# Mutations in a minibinder against a Streptomyces DUF6230 family protein

Target, a DUF6230 family protein from Streptomyces (possibly a single domain): MAQGALAASVAASGSAFKVSGDRLEGEDFTLMPGVNTEPGGKQHAVLVVTARQAELRNLCVSLLLPTPLGRMTVVVRAGTSRPVQATGLSVEASEALGDLQLKQVEAQAGSGAGGNSDGLGGLTGSVSHLVAVNPRFTGWHGAAGSFTLHDLNVRMKPGDHECF

Starting binder: DKTFADYAAKLAEKGDIDMNIPQDDLEKVLAQLPGTVPSLIELIFIYYFLEPGMDEDADEFIKYVKEEHANN

Structure prediction before any mutation:
Amino acid sequence: MAQGALAASVAASGSAFKVSGDRLEGEDFTLMPGVNTEPGGKQHAVLVVTARQAELRNLCVSLLLPTPLGRMTVVVRAGTSRPVQATGLSVEASEALGDLQLKQVEAQAGSGAGGNSDGLGGLTGSVSHLVAVNPRFTGWHGAAGSFTLHDLNVRMKPGDHECF
Amino acid sequence: DKTFADYAAKLAEKGDIDMNIPQDDLEKVLAQLPGTVPSLIELIFIYYFLEPGMDEDADEFIKYVKEEHANN
């Protein structure tokens, strides 16, 4: 189990943030369609991914920030010596790549298990154990009830220096 | 007054940032913000501003973060 008390979130505006890593492994995933609404009201179709527990080796998260001095990239890296660990993870993802290994998959149409719908139709899926090799995805929001961010490094540079 | 972009520009004026941050230090910063759930980027900025010599900027940015989340 993860040993950390850091609850945190990341939200993107204007451009989706990018996430990459070497290996994602997690438990009790739920996937459903959803909508992210930016503070200014612009909406994006997303896949809402939750997980009870997840690990990601060599995490990279990058965000483009507009500033008066121009566009800047913030790059957060972690999980080099030991994987990043998260519990209560929720991500609003828009594009995803990676080699997937799925176990005990269940899929439901309509309202889904739990009866939740966000107005895009109610297709949901459950995956008890997921492994993704070289995952890469974009997203608009991410949060966890607990993160353990081993080897956390933050860089900020002018210009475009995203994870991918 | 100032927006988040103004604080980001202020950090950028000191040159490129490249920092290794112990998680315990971020947890201590989070503990100073009861009732506020900052974004990870806001938390990192607070951490940077709390380094010696930036006390006024730290106080100002922490107030900004609290007000931003109180109204949302």

All structures and binding outcomes described here came from computation rather than experiment.

## Round 1: Asp18 to Glu, Leu30 to Gln, Ile41 to Val

The predicted effect of Asp18 to Glu, Leu30 to Gln and Ile41 to Val on binding was positive. On the binder's strand, Glu18 kept the hydrogen bond to target Asn153 and the salt bridge to target Arg155, and its longer side chain also rested against Asn153. Leu30, in helix 2, had only grazed the target, whereas Gln30 hydrogen-bonded to the backbone of target Ala7. In helix 3, Val41 preserved the contact with target Leu63, reached target Ala11 and formed a backbone hydrogen bond with target Val10.

Nearby, binder Asp16 gained a salt bridge to Arg155, while binder Met19 lost its backbone hydrogen bond to Asn153. No single mutation could be credited. All three were carried forward into the reference, the best design so far, against which each subsequent round was compared.

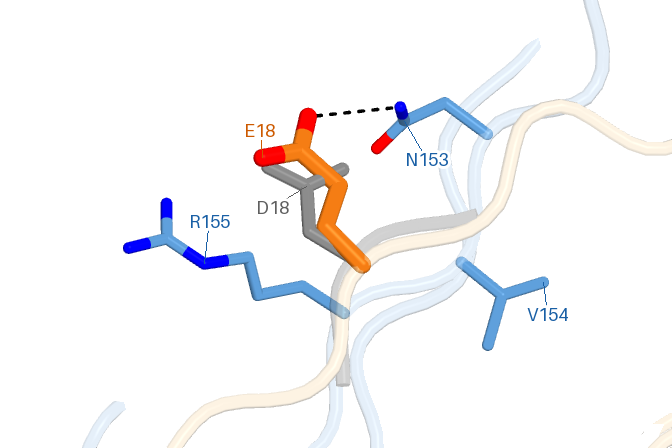
Binder Asp18 to Glu beside target Asn153, Val154 and Arg155, with the old side chain gray, the new one orange and target residues blue. Dashes in these pictures mark polar contacts in a single prediction; some don't hold up in repeat predictions, and the text doesn't count them.

## Round 2: Ala5 to Val, Asp16 to Gln, Ser39 to Trp

With Ala5 to Val, Asp16 to Gln and Ser39 to Trp, predicted affinity fell far below the reference, and no reliable complex was obtained. Binder Ala5 had made little contact, but loop residue Asp16 had paired with target Arg155, and Ser39 had lain against target Ala11. Losing the charge or crowding a small residue's site could each have contributed.

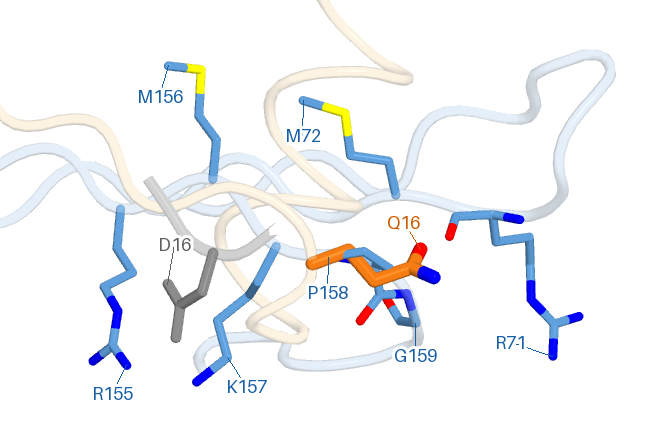
Asp16 to Gln, overlaid on the earlier pose, near target Arg155, Met156 and Lys157.

## Round 3: Glu42 to Thr

Here Glu42 to Thr lowered predicted binding. Neither residue held a stable target contact from this helix 3 position. Elsewhere, binder Glu18, Ser39 and Leu40 lost packing against target Arg155, Ala11 and Leu149, respectively, while helix 2 gained contacts with target Ala5 and Leu6. The effect may have been indirect, since threonine is less favorable in helices than glutamate.

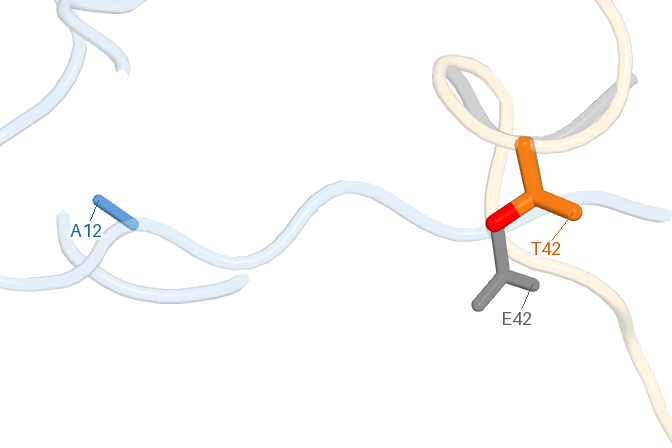
Binder Glu42 to Thr near target Ala12.

## Round 4: Asp6 to Ser, Glu27 to Asp, Val41 to Tyr

With Asp6 to Ser, Glu27 to Asp and Val41 to Tyr, the modelled binder appeared to bind much less tightly and could not be placed with confidence. Binder Asp6 had been peripheral, whereas Glu27 had hydrogen-bonded to the backbone of target Ala5, and Val41 had sat against target Ala11 and Leu63. Aspartate may have been too short for that bond, or tyrosine too large for the valine site.

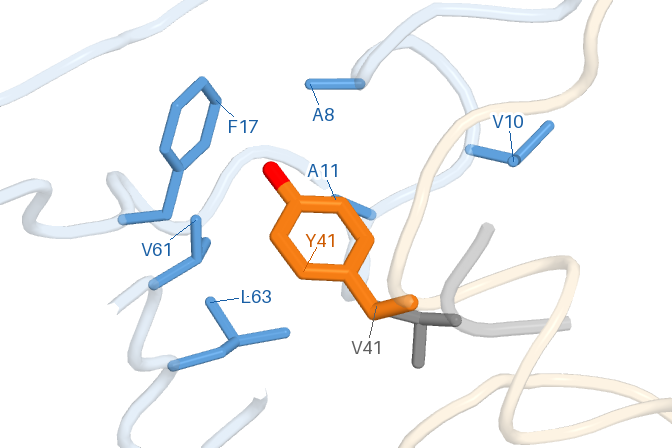
Val41 to Tyr among target Val10, Ala11, Phe17 and Leu63.

## Round 5: Glu56 to Lys

Per the model, Glu56 to Lys probably left recognition of the target intact. This helix 4 position had no persistent target contact with either charge, which likely explained the tolerance. The reference kept Glu56.

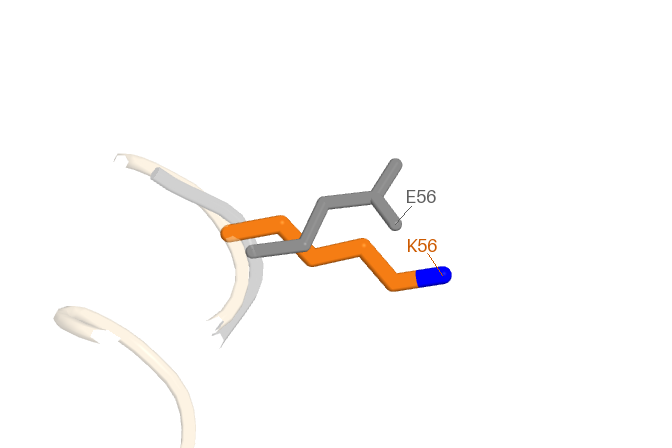
Glu56 to Lys, with no target residue close enough to draw.

## Round 6: Asp16 to Asn, Glu18 to Asp, Glu27 to Asp

The computed effect of Asp16 to Asn, Glu18 to Asp and Glu27 to Asp on binding was strongly negative. Neutral Asn16 lost the salt bridge to target Arg155 and only brushed target Lys157. Asp18 kept its polar bonds but no longer packed against target Asn153, and Asp27 lost the hydrogen bond to target Ala5. Binder Val41 also lost its backbone bond with target Val10. Reduced charge and shorter reach plausibly weakened separate parts of the interface together.

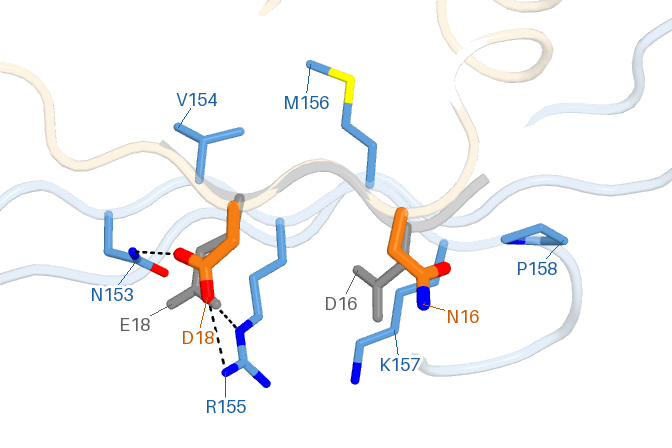
Glu18 to Asp and Asp16 to Asn along target Asn153 to Pro158.

## Round 7: Ala12 to Asp, Ile21 to Leu, Leu43 to Asp

After Ala12 to Asp, Ile21 to Leu and Leu43 to Asp, predicted affinity was greatly diminished, with no dependable binding pose. Binder Ala12 had contacted target Met72, and Leu43 had contacted target Leu6, so both aspartates put charge at nonpolar sites, a likely cost. Leucine also reshaped loop position 21, which had fitted against target Leu152 and Val154.

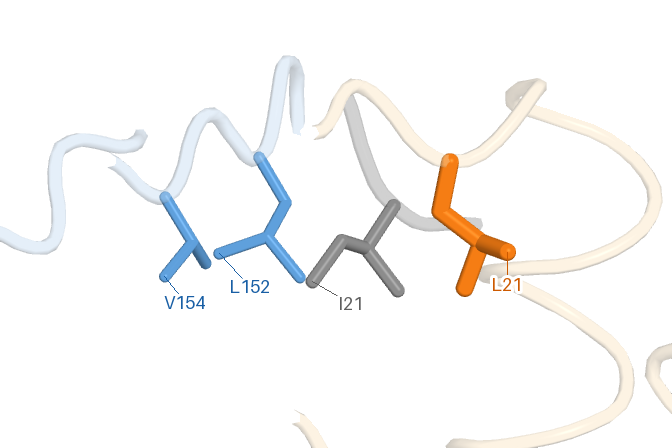
Ile21 to Leu beside target Leu152 and Val154.

## Round 8: Asp6 to Tyr, Leu11 to Ile, Ile17 to Tyr

Here Asp6 to Tyr, Leu11 to Ile and Ile17 to Tyr kept predicted binding roughly steady. Binder Tyr6 made no lasting contact, and Ile11 covered target Met72 and Met156 as leucine had. Tyr17 lost side-chain packing with Met156 but retained the backbone hydrogen bond, suggesting that strand pairing mattered more there than side-chain identity. None was carried forward.

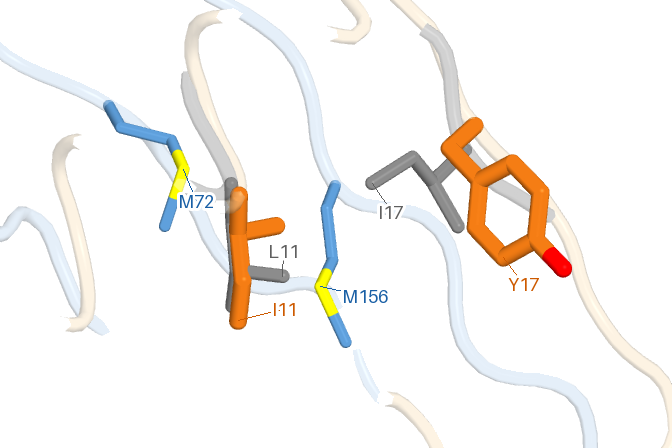
Ile17 to Tyr and Leu11 to Ile beside target Met72 and Met156.

## Round 9: Phe4 to Tyr, Asp16 to His, Ser39 to Gln

With Phe4 to Tyr, Asp16 to His and Ser39 to Gln, the binder was predicted to bind far less tightly, and its placement was uncertain. Tyrosine added a hydroxyl to the ring that had met target Leu65, histidine removed the charge paired with target Arg155, and glutamine added bulk beside target Ala11. As in round 2, positions 16 and 39 changed together, so their effects were inseparable.

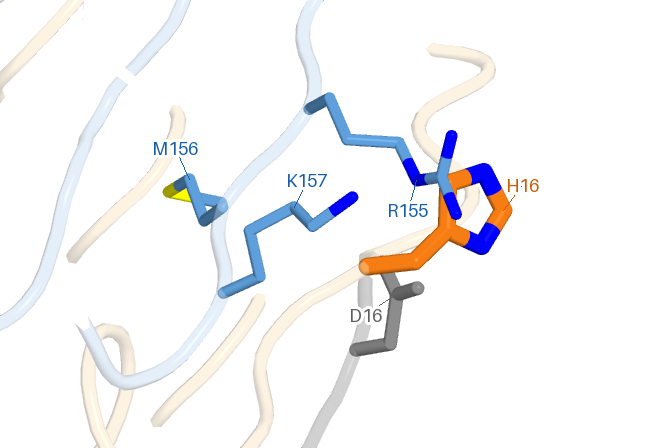
Asp16 to His, overlaid on the earlier pose, near target Arg155, Met156 and Lys157.

## Round 10: Ala12 to Leu

Per the model, Ala12 to Leu probably enhanced recognition of the target. From helix 1, alanine had reached only target Met72, while leucine also reached Leu69, Gly70 and Pro158. The larger side chain apparently filled a nonpolar space between two target segments, consistent with the poor result of the variant carrying aspartate there.

Binder Leu26, Leu40 and Ile44 gained packing with target Leu6, Val76 and Met156, respectively. Some contacts were lost, including the backbone bond between binder Val41 and target Val10. Leu12 joined the reference.

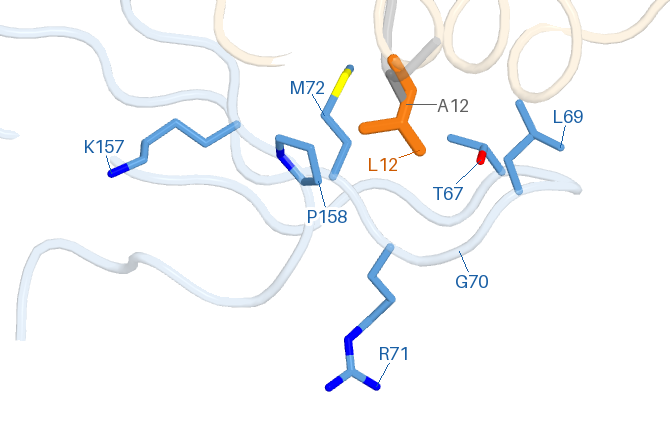
Ala12 to Leu among target Leu69, Gly70, Met72 and Pro158.

## Round 11: Glu27 to Lys, Leu43 to His, Ile44 to Met

The predicted effect of Glu27 to Lys, Leu43 to His and Ile44 to Met on binding was severely negative, and no credible complex emerged. Binder Glu27 and Leu43 only skimmed the target in this reference, whereas Ile44 packed against target Val154 and Met156. Flexible methionine may have fitted that patch less well, although the charge reversal or the polar histidine could also have been responsible.

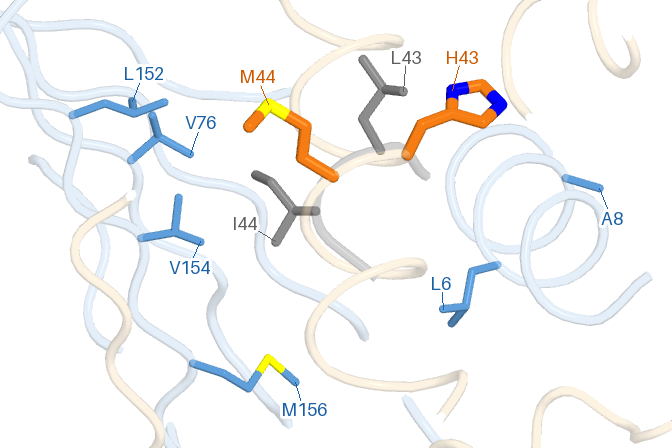
Ile44 to Met and Leu43 to His near target Leu6, Ala8, Val154 and Met156.

## Round 12: Asp59 to Glu

After Asp59 to Glu, predicted affinity stayed near that of the reference. The mutation preserved charge at a helix 4 position where neither side chain engaged the target. It was not retained.

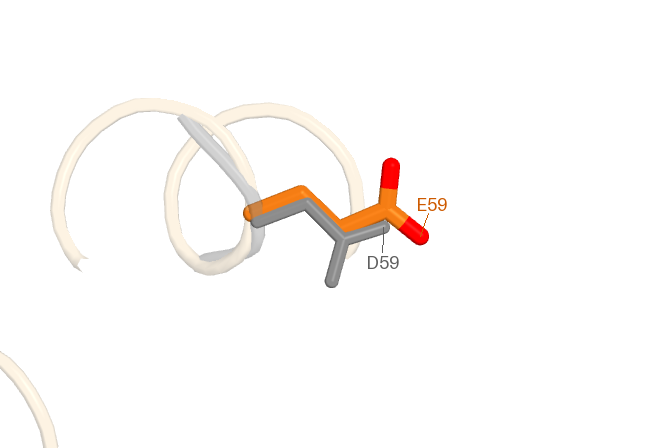
Asp59 to Glu, with no target residue near enough to show.

## Round 13: Lys63 to Ala

Here Lys63 to Ala left computed binding about level. Binder position 63, also in helix 4, lay outside the interface before and after, so removing its charge apparently cost little. The reference kept Lys63.

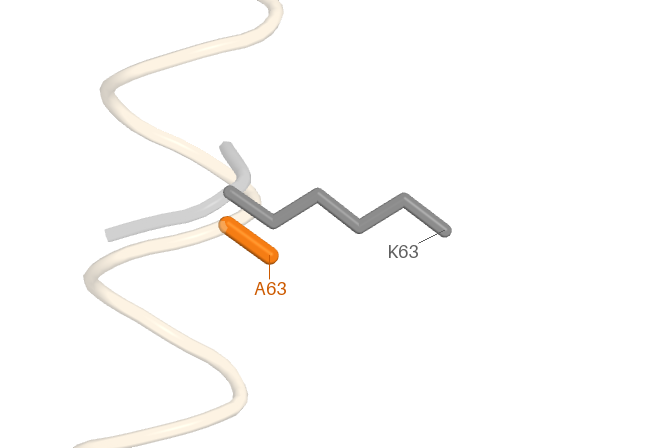
Lys63 to Ala, with no target residue within drawing range.

## Round 14: Glu18 to Asp, Glu27 to Ala, Ile44 to Met

With Glu18 to Asp, Glu27 to Ala and Ile44 to Met, the modelled binder appeared to bind far more weakly. Asp18 again kept its polar bonds but lost packing with target Asn153, while Ala27 touched target Gly4. Met44 kept target Val154 but exchanged Met156 for Val76 and Leu152. Binder Asp16 lost its salt bridge, and Leu12 and Glu13 lost contact with target Leu69. These scattered losses suggested a broader shift that no single mutation explained.

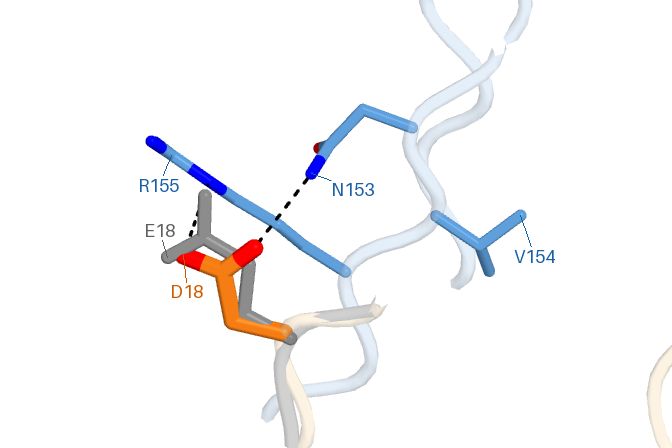
Glu18 to Asp beside target Asn153, Val154 and Arg155.

## Round 15: Ala5 to Tyr, Asp16 to Tyr, Ile44 to Trp

Per the model, Ala5 to Tyr, Asp16 to Tyr and Ile44 to Trp probably impaired recognition of the target. Binder Tyr5 gained packing with target Leu65 and Pro66, and Trp44 added target Val74 to its existing contacts. However, Tyr16 kept only the contact with target Lys157, and both it and binder Glu18 lacked the former salt bridges to target Arg155. The added aromatic surface apparently did not compensate.

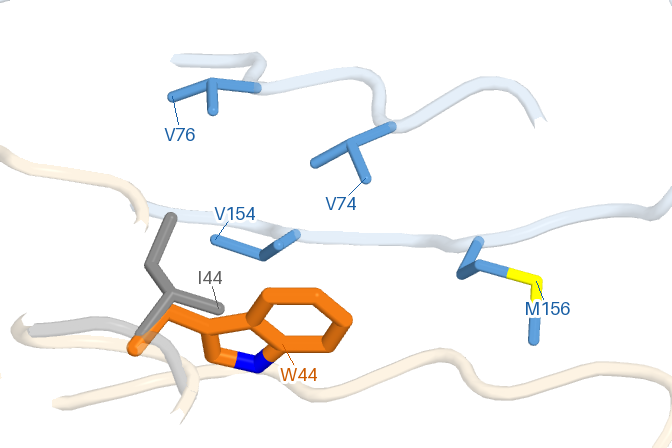
Ile44 to Trp among target Val74, Val76, Val154 and Met156.

## Round 16: Glu56 to Lys

The predicted effect of Glu56 to Lys, now tested alongside Leu12, was neutral. The position again stayed clear of the target. Binder Leu40 lost contact with target Val76 without an evident penalty, and the reference was unchanged.

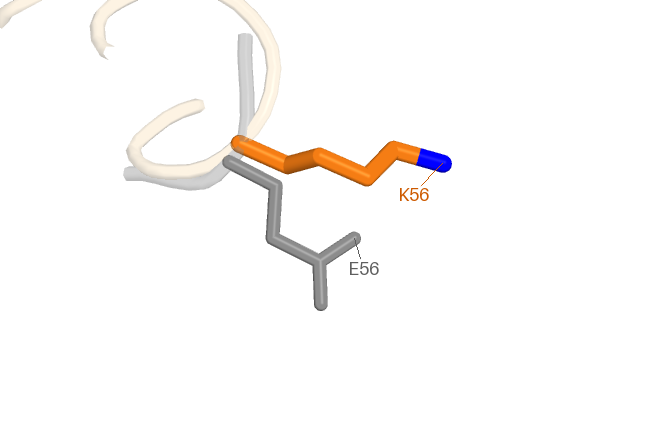
Glu56 to Lys, with no target residue close enough to appear.

## Round 17: Gln23 to Met, Val37 to Met, Phe45 to Tyr

After Gln23 to Met, Val37 to Met and Phe45 to Tyr, predicted affinity dropped sharply. In helix 2, Gln23 had hydrogen-bonded to the backbone of target Phe147 and Leu149. Met23 instead packed against target Gly4, Ala5, Leu6 and Leu149, probably leaving those backbone groups without a partner. Binder Met37 made no stable contact. Tyr45 still met target Met72 and Met156, although neighboring binder Ile44 lost Met156. The missing glutamine bonds were a plausible but unisolated cause.

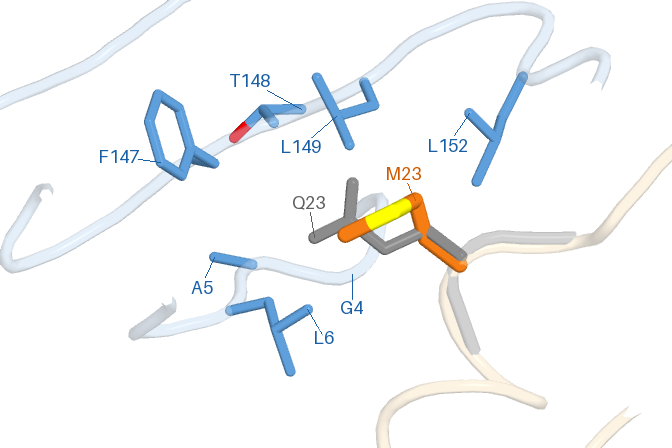
Gln23 to Met near target Leu6, Phe147, Thr148 and Leu149.

## Round 18: Glu18 to Lys, Gln30 to Phe, Leu40 to Pro

Here Glu18 to Lys, Gln30 to Phe and Leu40 to Pro greatly lowered predicted binding and left no trustworthy pose. Each had a possible liability. Lysine put positive charge opposite target Arg155, and phenylalanine could not reproduce glutamine's hydrogen bond to target Ala7. Proline lacked a backbone amide hydrogen at a position where Leu40 had paired with target Ser9 and packed against Val10 and Val76.

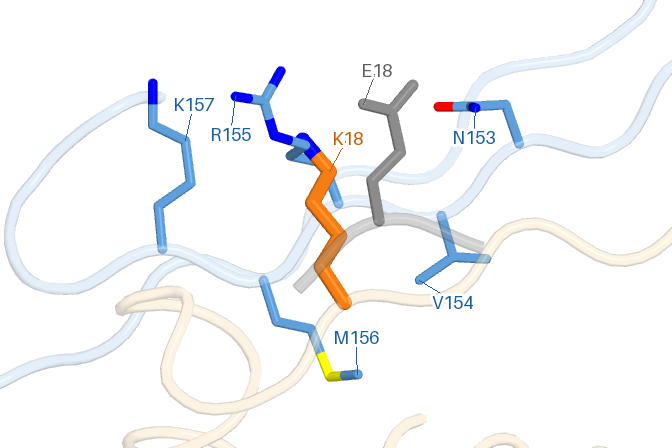
Glu18 to Lys, overlaid on the earlier pose, near target Asn153, Arg155 and Lys157.

## Round 19: Val37 to Met

With Val37 to Met, the binder was predicted to bind about as tightly as the reference. Methionine reached from its loop to target Ala7, which valine had only grazed, without clear benefit. It was not retained, and its neutrality suggested that the loss in round 17 arose mainly from position 23, position 45 or both.

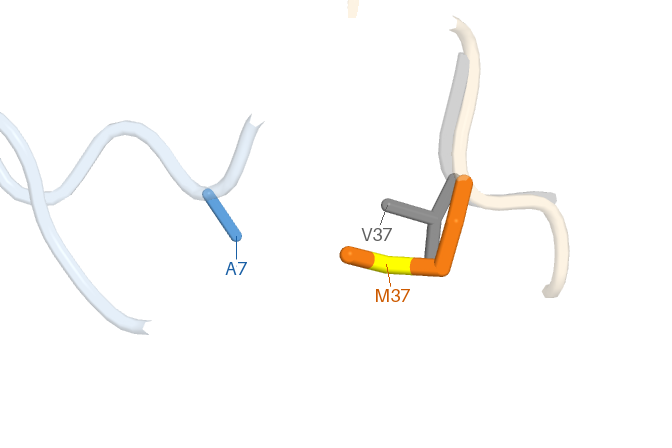
Val37 to Met beside target Ala7.

## Final design and target preferences

The best design was the round 10 reference, carrying Ala12 to Leu, Asp18 to Glu, Leu30 to Gln and Ile41 to Val. Its interface was modelled with confidence, and its predicted binding was far better than that of the starting design.

Final sequence: DKTFADYAAKLLEKGDIEMNIPQDDLEKVQAQLPGTVPSLVELIFIYYFLEPGMDEDADEFIKYVKEEHANN

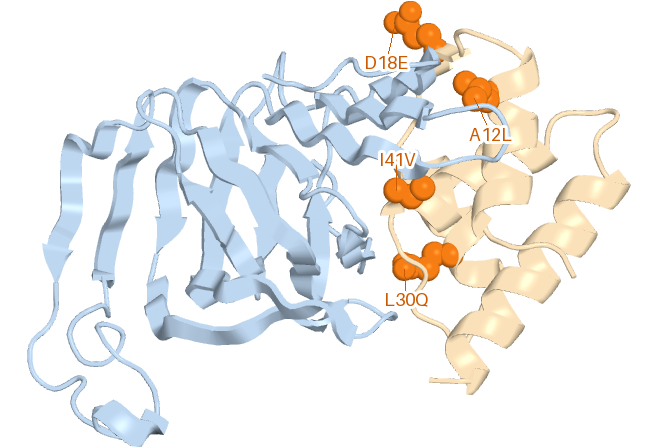
The final complex, with the target pale blue, the binder pale orange and side chains that differ from the start as orange spheres.

The predictions favored a binder that paired its backbone with the target's, through binder Ile17, Met19 and Ile21 along target Met156, Val154 and Leu152, and through binder Leu40 at target Ser9. Beside the strand pairing, they favored acidic residues at binder positions 16 and 18 facing target Arg155, with Glu18 and Asn20 bonding to target Asn153. Glutamines at binder positions 23 and 30 supplied hydrogen bonds to target backbone around Phe147, Leu149 and Ala7.

Nonpolar side chains carried much of the remaining interface. Binder Leu11, Leu12, Ile44 and Phe45 covered the patch around target Met72, Val154 and Met156, while binder Phe4, Leu26 and Val41 met target Leu65, Leu6 and Leu63, respectively. Leucine at position 12 was the only individually demonstrated gain in the model.

The predictions disfavored threonine at binder position 42. With less certainty, because the mutations came in groups, they disfavored removing the acids at 16 and 18, replacing Gln23, Glu27 or Ile44, placing charge at 12 or 43, adding bulk at 39, tyrosine at 41 and proline at 40. The tested mutations in helix 4 made little predicted difference.